The target is thiamine-phosphate synthase from Pseudomonadota: MMSRMIAGVYGILPANLDENVLLSKAEDALKGGLKILQFRDKKSGYKRALKRALVLRELTQRYDATFIINDSVQLAQASDADGVHLGRDDVADLSNIRSEIGEEMLIGITCRADAVFAKLALQSGADYVSFGAVFGSRTKPEVPVLGLPRLNKARQMFPDANICAIGGITIDNIAAVKHAGATSAAVIGGLFEAEDIEHRTVELIERWNKA

The starting design is a 73-residue minibinder: RKKTEEEKREDMEMFERMIESARETFESELRNILKAAKKGKSPKQVEELLNIAREWHNKDLSVALKYYKKTTQ

Predicted structure:
Amino acid sequence: MMSRMIAGVYGILPANLDENVLLSKAEDALKGGLKILQFRDKKSGYKRALKRALVLRELTQRYDATFIINDSVQLAQASDADGVHLGRDDVADLSNIRSEIGEEMLIGITCRADAVFAKLALQSGADYVSFGAVFGSRTKPEVPVLGLPRLNKARQMFPDANICAIGGITIDNIAAVKHAGATSAAVIGGLFEAEDIEHRTVELIERWNKA
Amino acid sequence: RKKTEEEKREDMEMFERMIESARETFESELRNILKAAKKGKSPKQVEELLNIAREWHNKDLSVALKYYKKTTQ
């Protein structure tokens, strides 16, 4: 029995979508072979977010995909998600969260460009860490990017870790992300803003696998 | 092809931000190391964290220097 892994193309659904659009985009990506899907909902109340999470959980189970909840441990537990992704700065809080949720739920931690924090997060039970933003943004040109060289350095420093690259990843650069040493590549717009999400998912997976 | 004065200014601003970001990251890493030491990490564990911080900072500076050299040629 293969364990759940955070490897390959990692789809993150855009926030604040209408329910029918959200579910349609999620299913199109799953039909394309997406195996890791994250749900974010920053504006709905808890009950509405839970309803959506439950539907997405059923959908991801149907396609044998890993389902990750962003930020809310409560929502992840209530929806029986496979994992939770957190942007926490305090490793002590991570230990408390692991105690609360048990050993089976995956924990991902946003580390941005902080390698010491990544080490501490991994030591405290994080199943994967994310580094980013790997590529620049036209809307935030003043923010220094992590870049492929530092992503590669993170791989060198943490050779056994699940390293998720995030930020500006598209069909044109995902192969370079894998070559730099990331074990997964998180995509948002580069997947979910595509005209044909199912086909784009196939393309992203092919580029990742061939890299 | 020659860079415009605006391109040169943008290159310098990016270099400045790379250096500032490297400084801020290193300070944050040192703060996290001190926190870990206060929570009872062993000398060997603290040494490992200090080595990570040093190697990461060296990489940050190397990347910034490479950027500076590339943009002034």
């Amino acid at each position: 029995m293969m364990s759940r892994m955070i490897a390959g193309v990692y789809g993150i659904l855009p926030a604040n979508l209408d329910e029918n659009v959200l579910l349609s985009k999620a299913e199109d990506a799953l039909k394309g072979g997406l195996k890791i899907l994250q749900f974010r909902d920053k504006k709905s109340g808890y009950k509405r977010a839970l309803k959506r999470a439950l539907v997405l959980r059923e959908l991801t189970q149907r396609y044998d995909a890993t389902f990750i909840i962003n930020d809310s441990v409560q929502l992840a537990q209530a929806s029986d998600a496979d994992g939770v992704h957190l942007g926490r700065d305090d490793v002590a809080d991570l230990s408390n969260i692991r105690s609360e949720i048990g050993e089976e739920m995956l924990i991902g931690i946003t580390c941005r460009a902080d390698a010491v924090f990544a080490k501490l997060a991994l030591q405290s039970g994080a199943d994967y860490v994310s580094f980013g933003a790997v590529f620049g943004s036209r809307t935030k040109p003043e923010v220094p990017v992590l870049g492929l060289p530092r992503l590669n350095k993170a791989r060198q420093m943490f050779p056994d870790a699940n390293i998720c690259a995030i930020g500006g990843i598209t069909i044109d650069n995902i192969a370079a992300v894998k070559h730099a040493g990331a074990t997964s590549a998180a995509v948002i717009g580069g997947l979910f803003e595509a005209e044909d999400i199912e086909h784009r998912t196939v393309e992203l997976i092919e580029r990742w696998n061939k890299a | 092809r020659k860079k415009t004065e605006e391109e040169k200014r943008e290159d310098m601003e990016m270099f400045e931000r790379m250096i500032e970001s490297a400084r801020e990251t290193f300070e944050s890493e040192l703060r996290n190391i001190l926190k870990a030491a206060k929570k009872g990490k062993s000398p060997k564990q603290v040494e490992e964290l200090l080595n990570i911080a040093r190697e990461w900072h060296n990489k940050d500076l190397s990347v910034a220097l490479k950027y500076y050299k590339k943009t002034t040629q």

The binder lays two helices across a largely helical site. On the target, Ala115, Val116, Leu120 and Met157 offer nonpolar surface, accompanied by the acidic Asp114 and the basic Lys119, Arg150 and Lys153. All structures and binding outcomes here are computed predictions, not measurements. Each round makes one edit to the baseline, the best design so far.

## Round 1: Ile33 to Thr

Ile33, on the binder's first helix, rests against the target's Val116. The Thr variant is predicted to be a stronger binder than the starting design and becomes the baseline. Thr33 only grazes Val116, and binder residues Arg17 and Glu29 lose hydrogen bonds to the target backbone at Glu142 and Val116, respectively. These contacts do not explain the gain.

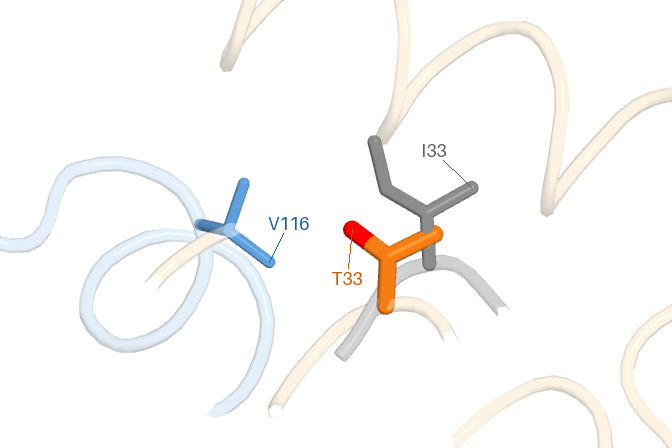
Ile33 to Thr beside Val116, with the old side chain in gray, the new one in orange and the target in blue. The close-ups each come from a single predicted structure, whose polar contacts are dashed; the text follows the consensus of the predictions, so the two can differ.

## Round 2: Asp60 to Val

Asp60, on the binder's second helix, lies against the target's Arg150 and forms a salt bridge with it. The predicted effect of Val on affinity is severely detrimental, so Asp stays. The variant cannot be placed reliably on the target, probably because a hydrocarbon side chain leaves the arginine without its countercharge.

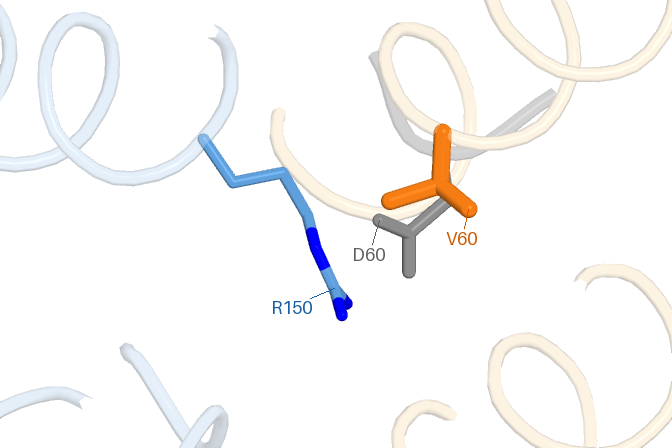
Asp60 to Val, overlaid on the baseline pose, with target Arg150.

## Round 3: Ala53 to Ser

Ala53, on the second helix, makes only glancing contact with the target's Val116. Bearing Ser, the binder is expected to bind far less strongly, and the edit is dropped. Ser53 brushes Val116 just as lightly, so the contacts leave the loss unexplained. Serine's lower helix propensity may contribute.

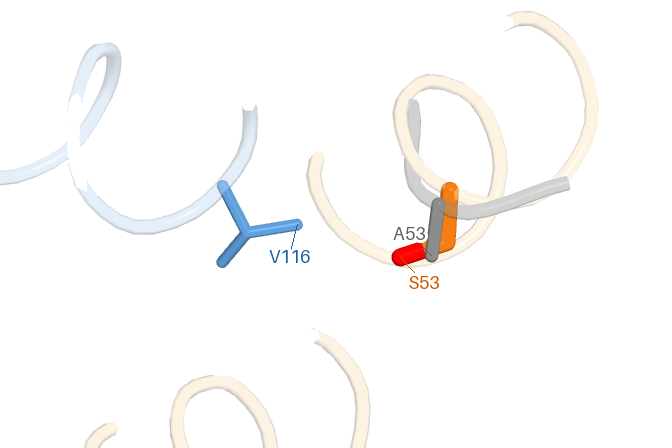
Ala53 to Ser, with target Val116.

## Round 4: Trp56 to Ile

The binder's Trp56 touches target residues Ala113, Ala115, Phe131, Leu146, Arg150, Lys153, Ala154 and Met157, and hydrogen-bonds to the Ala113 backbone. The Ile variant is modelled as much the weaker binder, and Trp remains. No dependable pose emerges. Ile is hydrophobic, but it lacks both the broad face and the NH donor of the indole, which this site appears to use.

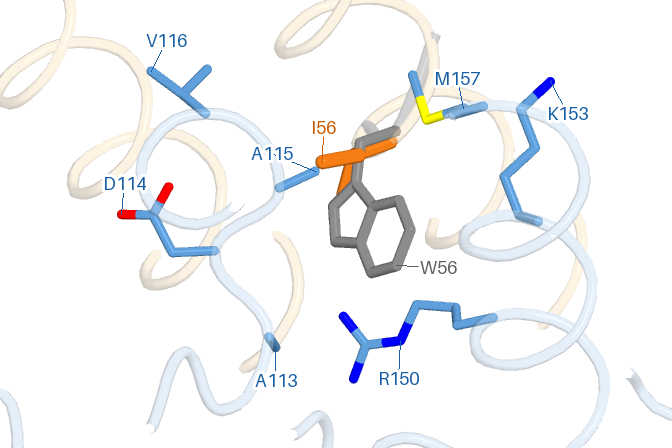
Trp56 to Ile, overlaid on the baseline pose, with target residues including Ala113, Ala115, Arg150, Lys153 and Met157.

## Round 5: Ile52 to Arg

Ile52, a helical turn from Trp56, nestles against the target's Ala115, Val116, Lys119 and Met157. The computed effect of Arg on affinity is strongly unfavorable, and the baseline stands. The variant has no well-defined placement. A long, cationic side chain probably suits neither the nonpolar patch nor the neighboring Lys119.

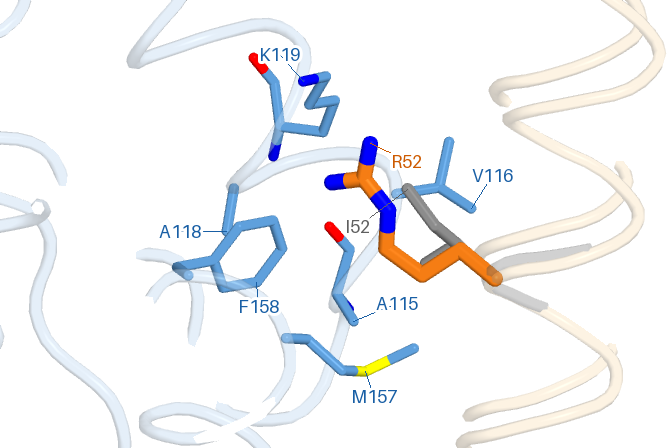
Ile52 to Arg, overlaid on the baseline pose, with target residues including Ala115, Val116, Lys119 and Met157.

## Round 6: Asn32 to Lys

In the baseline, Asn32 on the first helix hydrogen-bonds to the target's Asp114 and leans on Phe117. With Lys, the binder is predicted to bind much less strongly, so Asn is retained. The bound arrangement becomes uncertain. Although Lys could in principle pair with Asp114, it may be too long to reproduce the short amide's geometry.

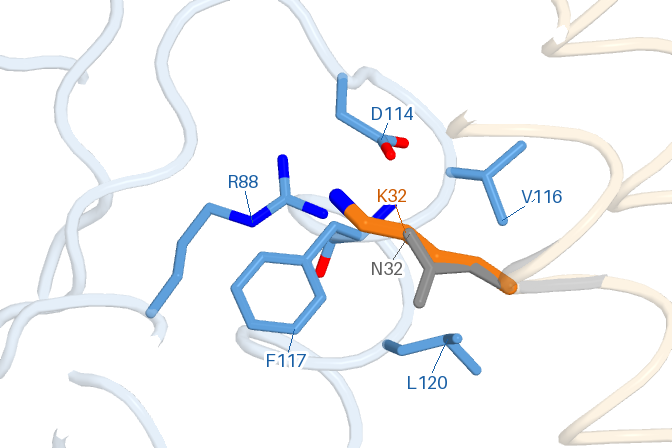
Asn32 to Lys, overlaid on the baseline pose, with target residues including Arg88, Asp114 and Phe117.

## Round 7: Ile52 to Val

This edit trims one carbon from the binder side chain that meets the target's Ala115, Val116, Lys119 and Met157. The Val variant is computed to be far weaker than the baseline and is set aside. It yields no reliable pose. Since Val keeps the branching and nonpolar character of Ile, the missing reach is the likely cause.

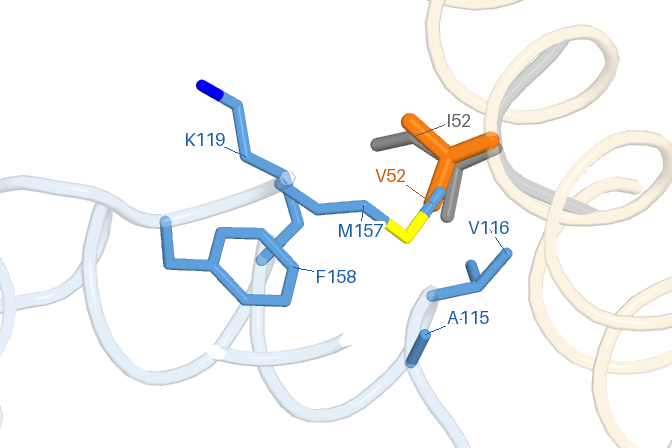
Ile52 to Val, overlaid on the baseline pose, with target Ala115, Val116, Lys119, Met157 and Phe158.

## Round 8: Ile52 to Leu

Leu matches the volume of Ile52, which fills the target patch around Val116 and Met157, but branches one carbon farther out. The expected effect on affinity is highly detrimental, and Ile stays. The pose shifts, leaving Leu52 without steady target contact. The binder also loses its salt bridges from Glu48 to Lys119 and from Glu55 to Lys153, and its Trp56 parts from Leu146. Together with Arg and Val, this suggests that the patch selects for shape as well as hydrophobicity.

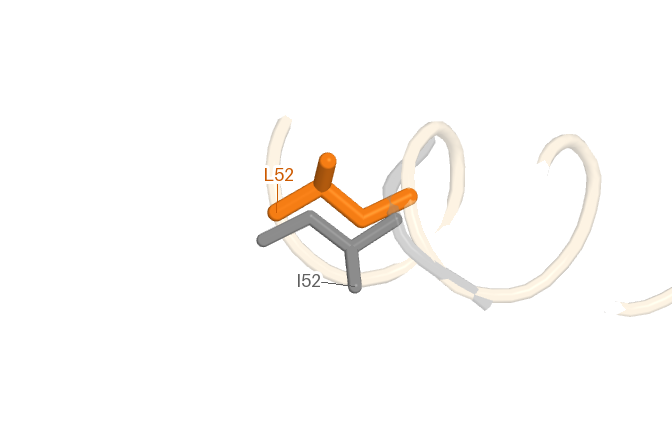
Ile52 to Leu, with the baseline overlaid on the new pose and no target residue near enough to draw.

## Round 9: Glu55 to Arg

Glu55, on the second helix, forms a salt bridge with the target's Lys153. Carrying Arg, the binder is predicted to bind less strongly, and the edit is not kept. It adopts a different pose in which Arg55 has no consistent partner. Reversing the charge presumably turns attraction to Lys153 into repulsion.

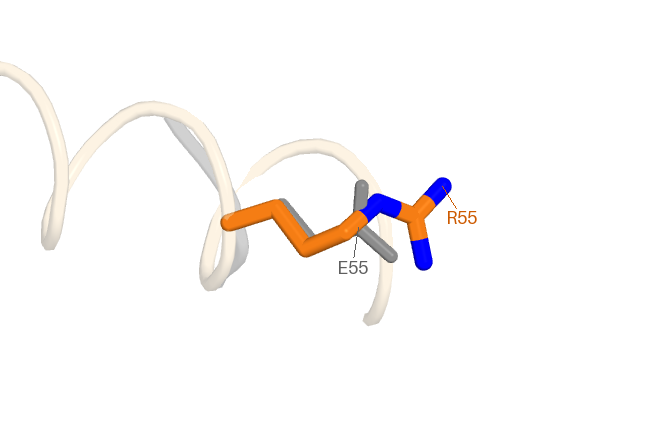
Glu55 to Arg, with the baseline overlaid on the new pose and no target residue within drawing range.

## Round 10: Asn32 to Leu

Leu puts a hydrocarbon of similar size in place of the binder amide that meets the target's Asp114 and Phe117. This variant is modelled as a far weaker binder, leaving the baseline unchanged. No convincing pose is found. Leu cannot hydrogen-bond to Asp114, and the result with Lys suggests that the position needs compactness along with polarity.

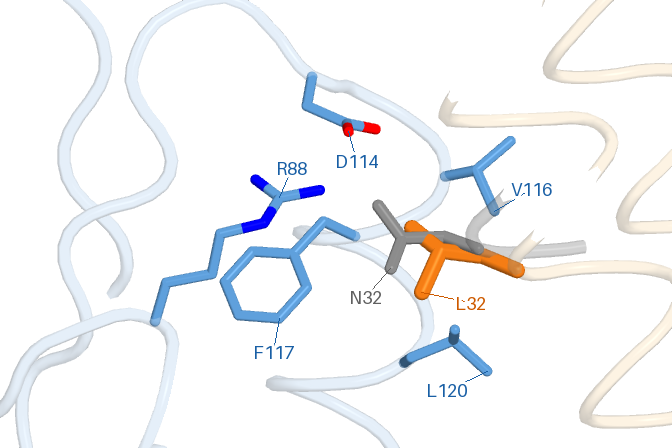
Asn32 to Leu, with target residues including Arg88, Asp114 and Phe117.

## Round 11: Glu29 to Gln

Glu29, on the first helix, touches the target's Asp114 and Val116 and hydrogen-bonds to the Ala115 backbone, with its carboxylate near that of Asp114. The predicted effect of Gln on affinity is beneficial, and the edit joins Thr33 in the baseline. Gln29 preserves the packing and the hydrogen bond. The gain probably comes from removing charge repulsion with almost no change of shape.

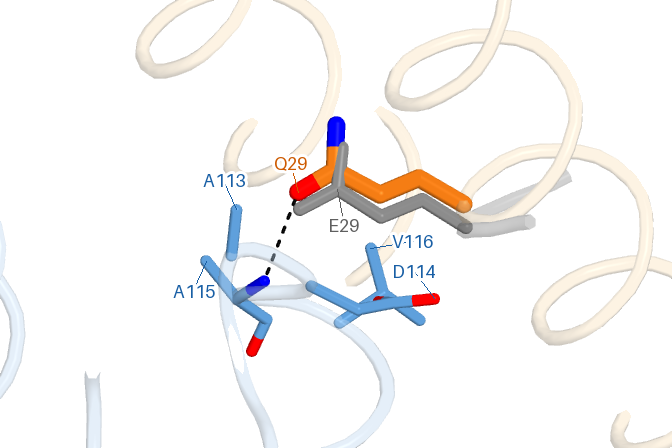
Glu29 to Gln, with target Ala113, Asp114, Ala115 and Val116.

## Round 12: Leu49 to Ala

Leu49, on the second helix, covers the target's Val116, Lys119 and Leu120. With Ala, the binder is expected to hold the target far less tightly, so Leu remains. The variant sits differently, with Ala49 against the target's loop residue Glu142. A methyl group is probably too small to anchor the helix on the original patch.

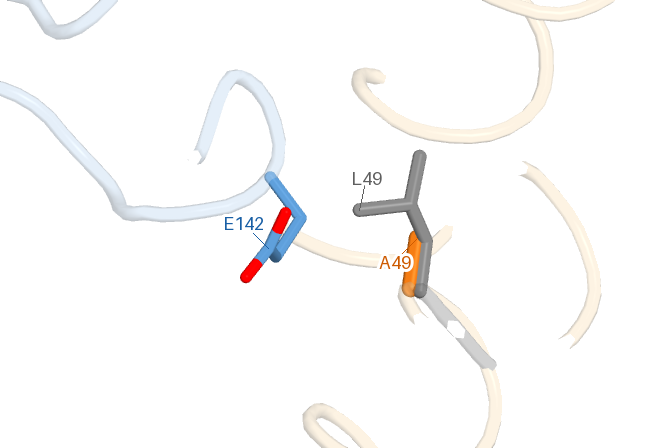
Leu49 to Ala, with the baseline overlaid on the new pose, beside target Glu142.

## Round 13: Lys59 to His

Lys59, on the second helix, lies against the target's Pro149 and Lys153. The His variant is predicted to be the stronger binder and becomes the baseline. His59 keeps the same partners. Elsewhere, the binder's Met14 gains contact with the target's Val145, and Met18 with Val145 and Leu146, while binder Arg17 leaves Pro144 and Trp56 leaves Leu146. A mostly neutral ring may sit more comfortably beside Lys153 than another lysine does, and the methionine packing may also help.

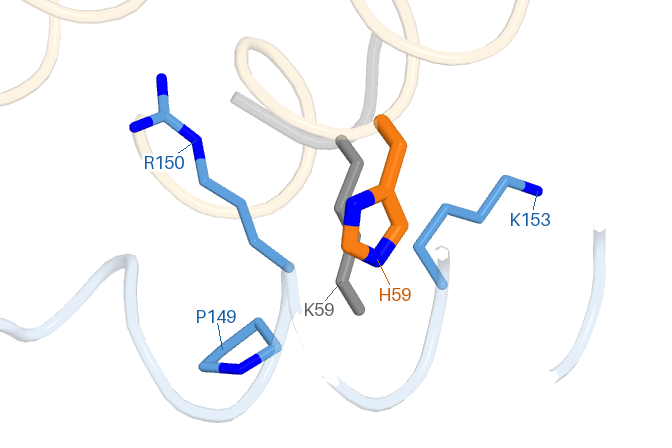
Lys59 to His, with target Pro149, Arg150 and Lys153.

## Round 14: Gln29 to Lys

The binder's Gln29 contacts the target's Asp114 and Val116 and hydrogen-bonds to the Ala115 backbone. The computed effect of Lys on affinity is sharply detrimental, and Gln is kept. Lys29 retains the packing but moves its hydrogen bond to the Ala113 backbone, where Trp56 loses its own. Competition with the tryptophan may outweigh any attraction to Asp114, so a neutral amide appears to suit this position better than either charge.

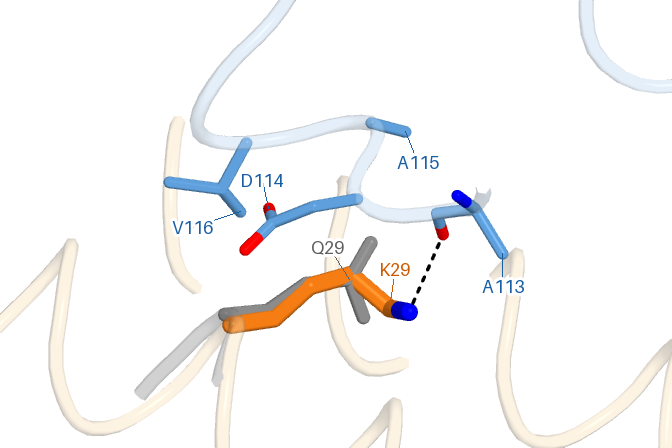
Gln29 to Lys, with target Ala113, Asp114, Ala115 and Val116.

## Round 15: Tyr67 to Phe

Tyr67, toward the end of the second helix, rests on Val145 in a target loop. Bearing Phe, the binder is predicted to bind with about the same strength, and the baseline keeps Tyr. Phe67 makes the same contact, which suggests that the hydroxyl adds little.

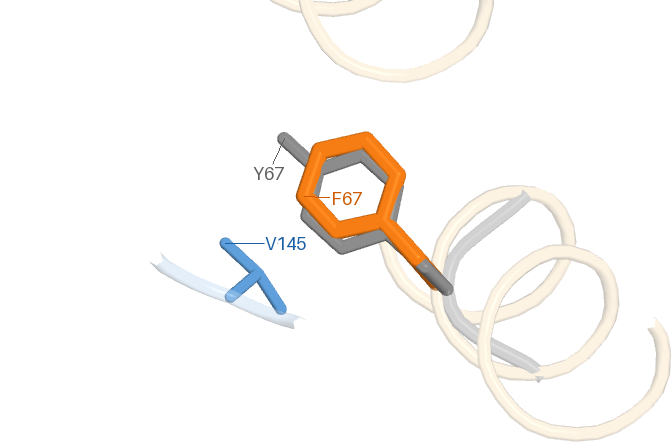
Tyr67 to Phe, with target Val145.

## The resulting design

The best design carries Ile33 to Thr, Glu29 to Gln and Lys59 to His. Its interface is modelled with confidence, and its predicted binding is far better than that of the starting design.

Its sequence is: RKKTEEEKREDMEMFERMIESARETFESQLRNTLKAAKKGKSPKQVEELLNIAREWHNHDLSVALKYYKKTTQ

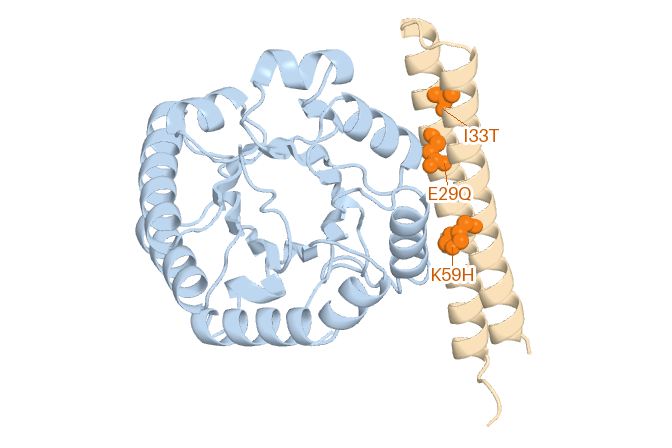
The whole complex, with the target in pale blue, the binder in pale orange and the edited side chains Thr33, Gln29 and His59 as orange spheres.

## What this target wants

The predictions favor a closely fitted nonpolar core on the binder's second helix: Leu49 for reach, Ile52 for its particular shape, and Trp56 for its broad ring and its hydrogen bond to the target's Ala113. Beside them, Ala is preferred to Ser at 53. Acidic side chains at 55 and 60 complement the target's Lys153 and Arg150, while His is favored over Lys at 59. Either Tyr or Phe serves at 67.

On the first helix, the predictions favor neutral polar side chains: the amides Gln29 and Asn32 around the target's Asp114, and Thr over Ile at 33. They argue against shrinking or reshaping the core, removing the acids at 55 and 60, placing either charge at 29, or exchanging Asn32 for a long cationic or a nonpolar side chain.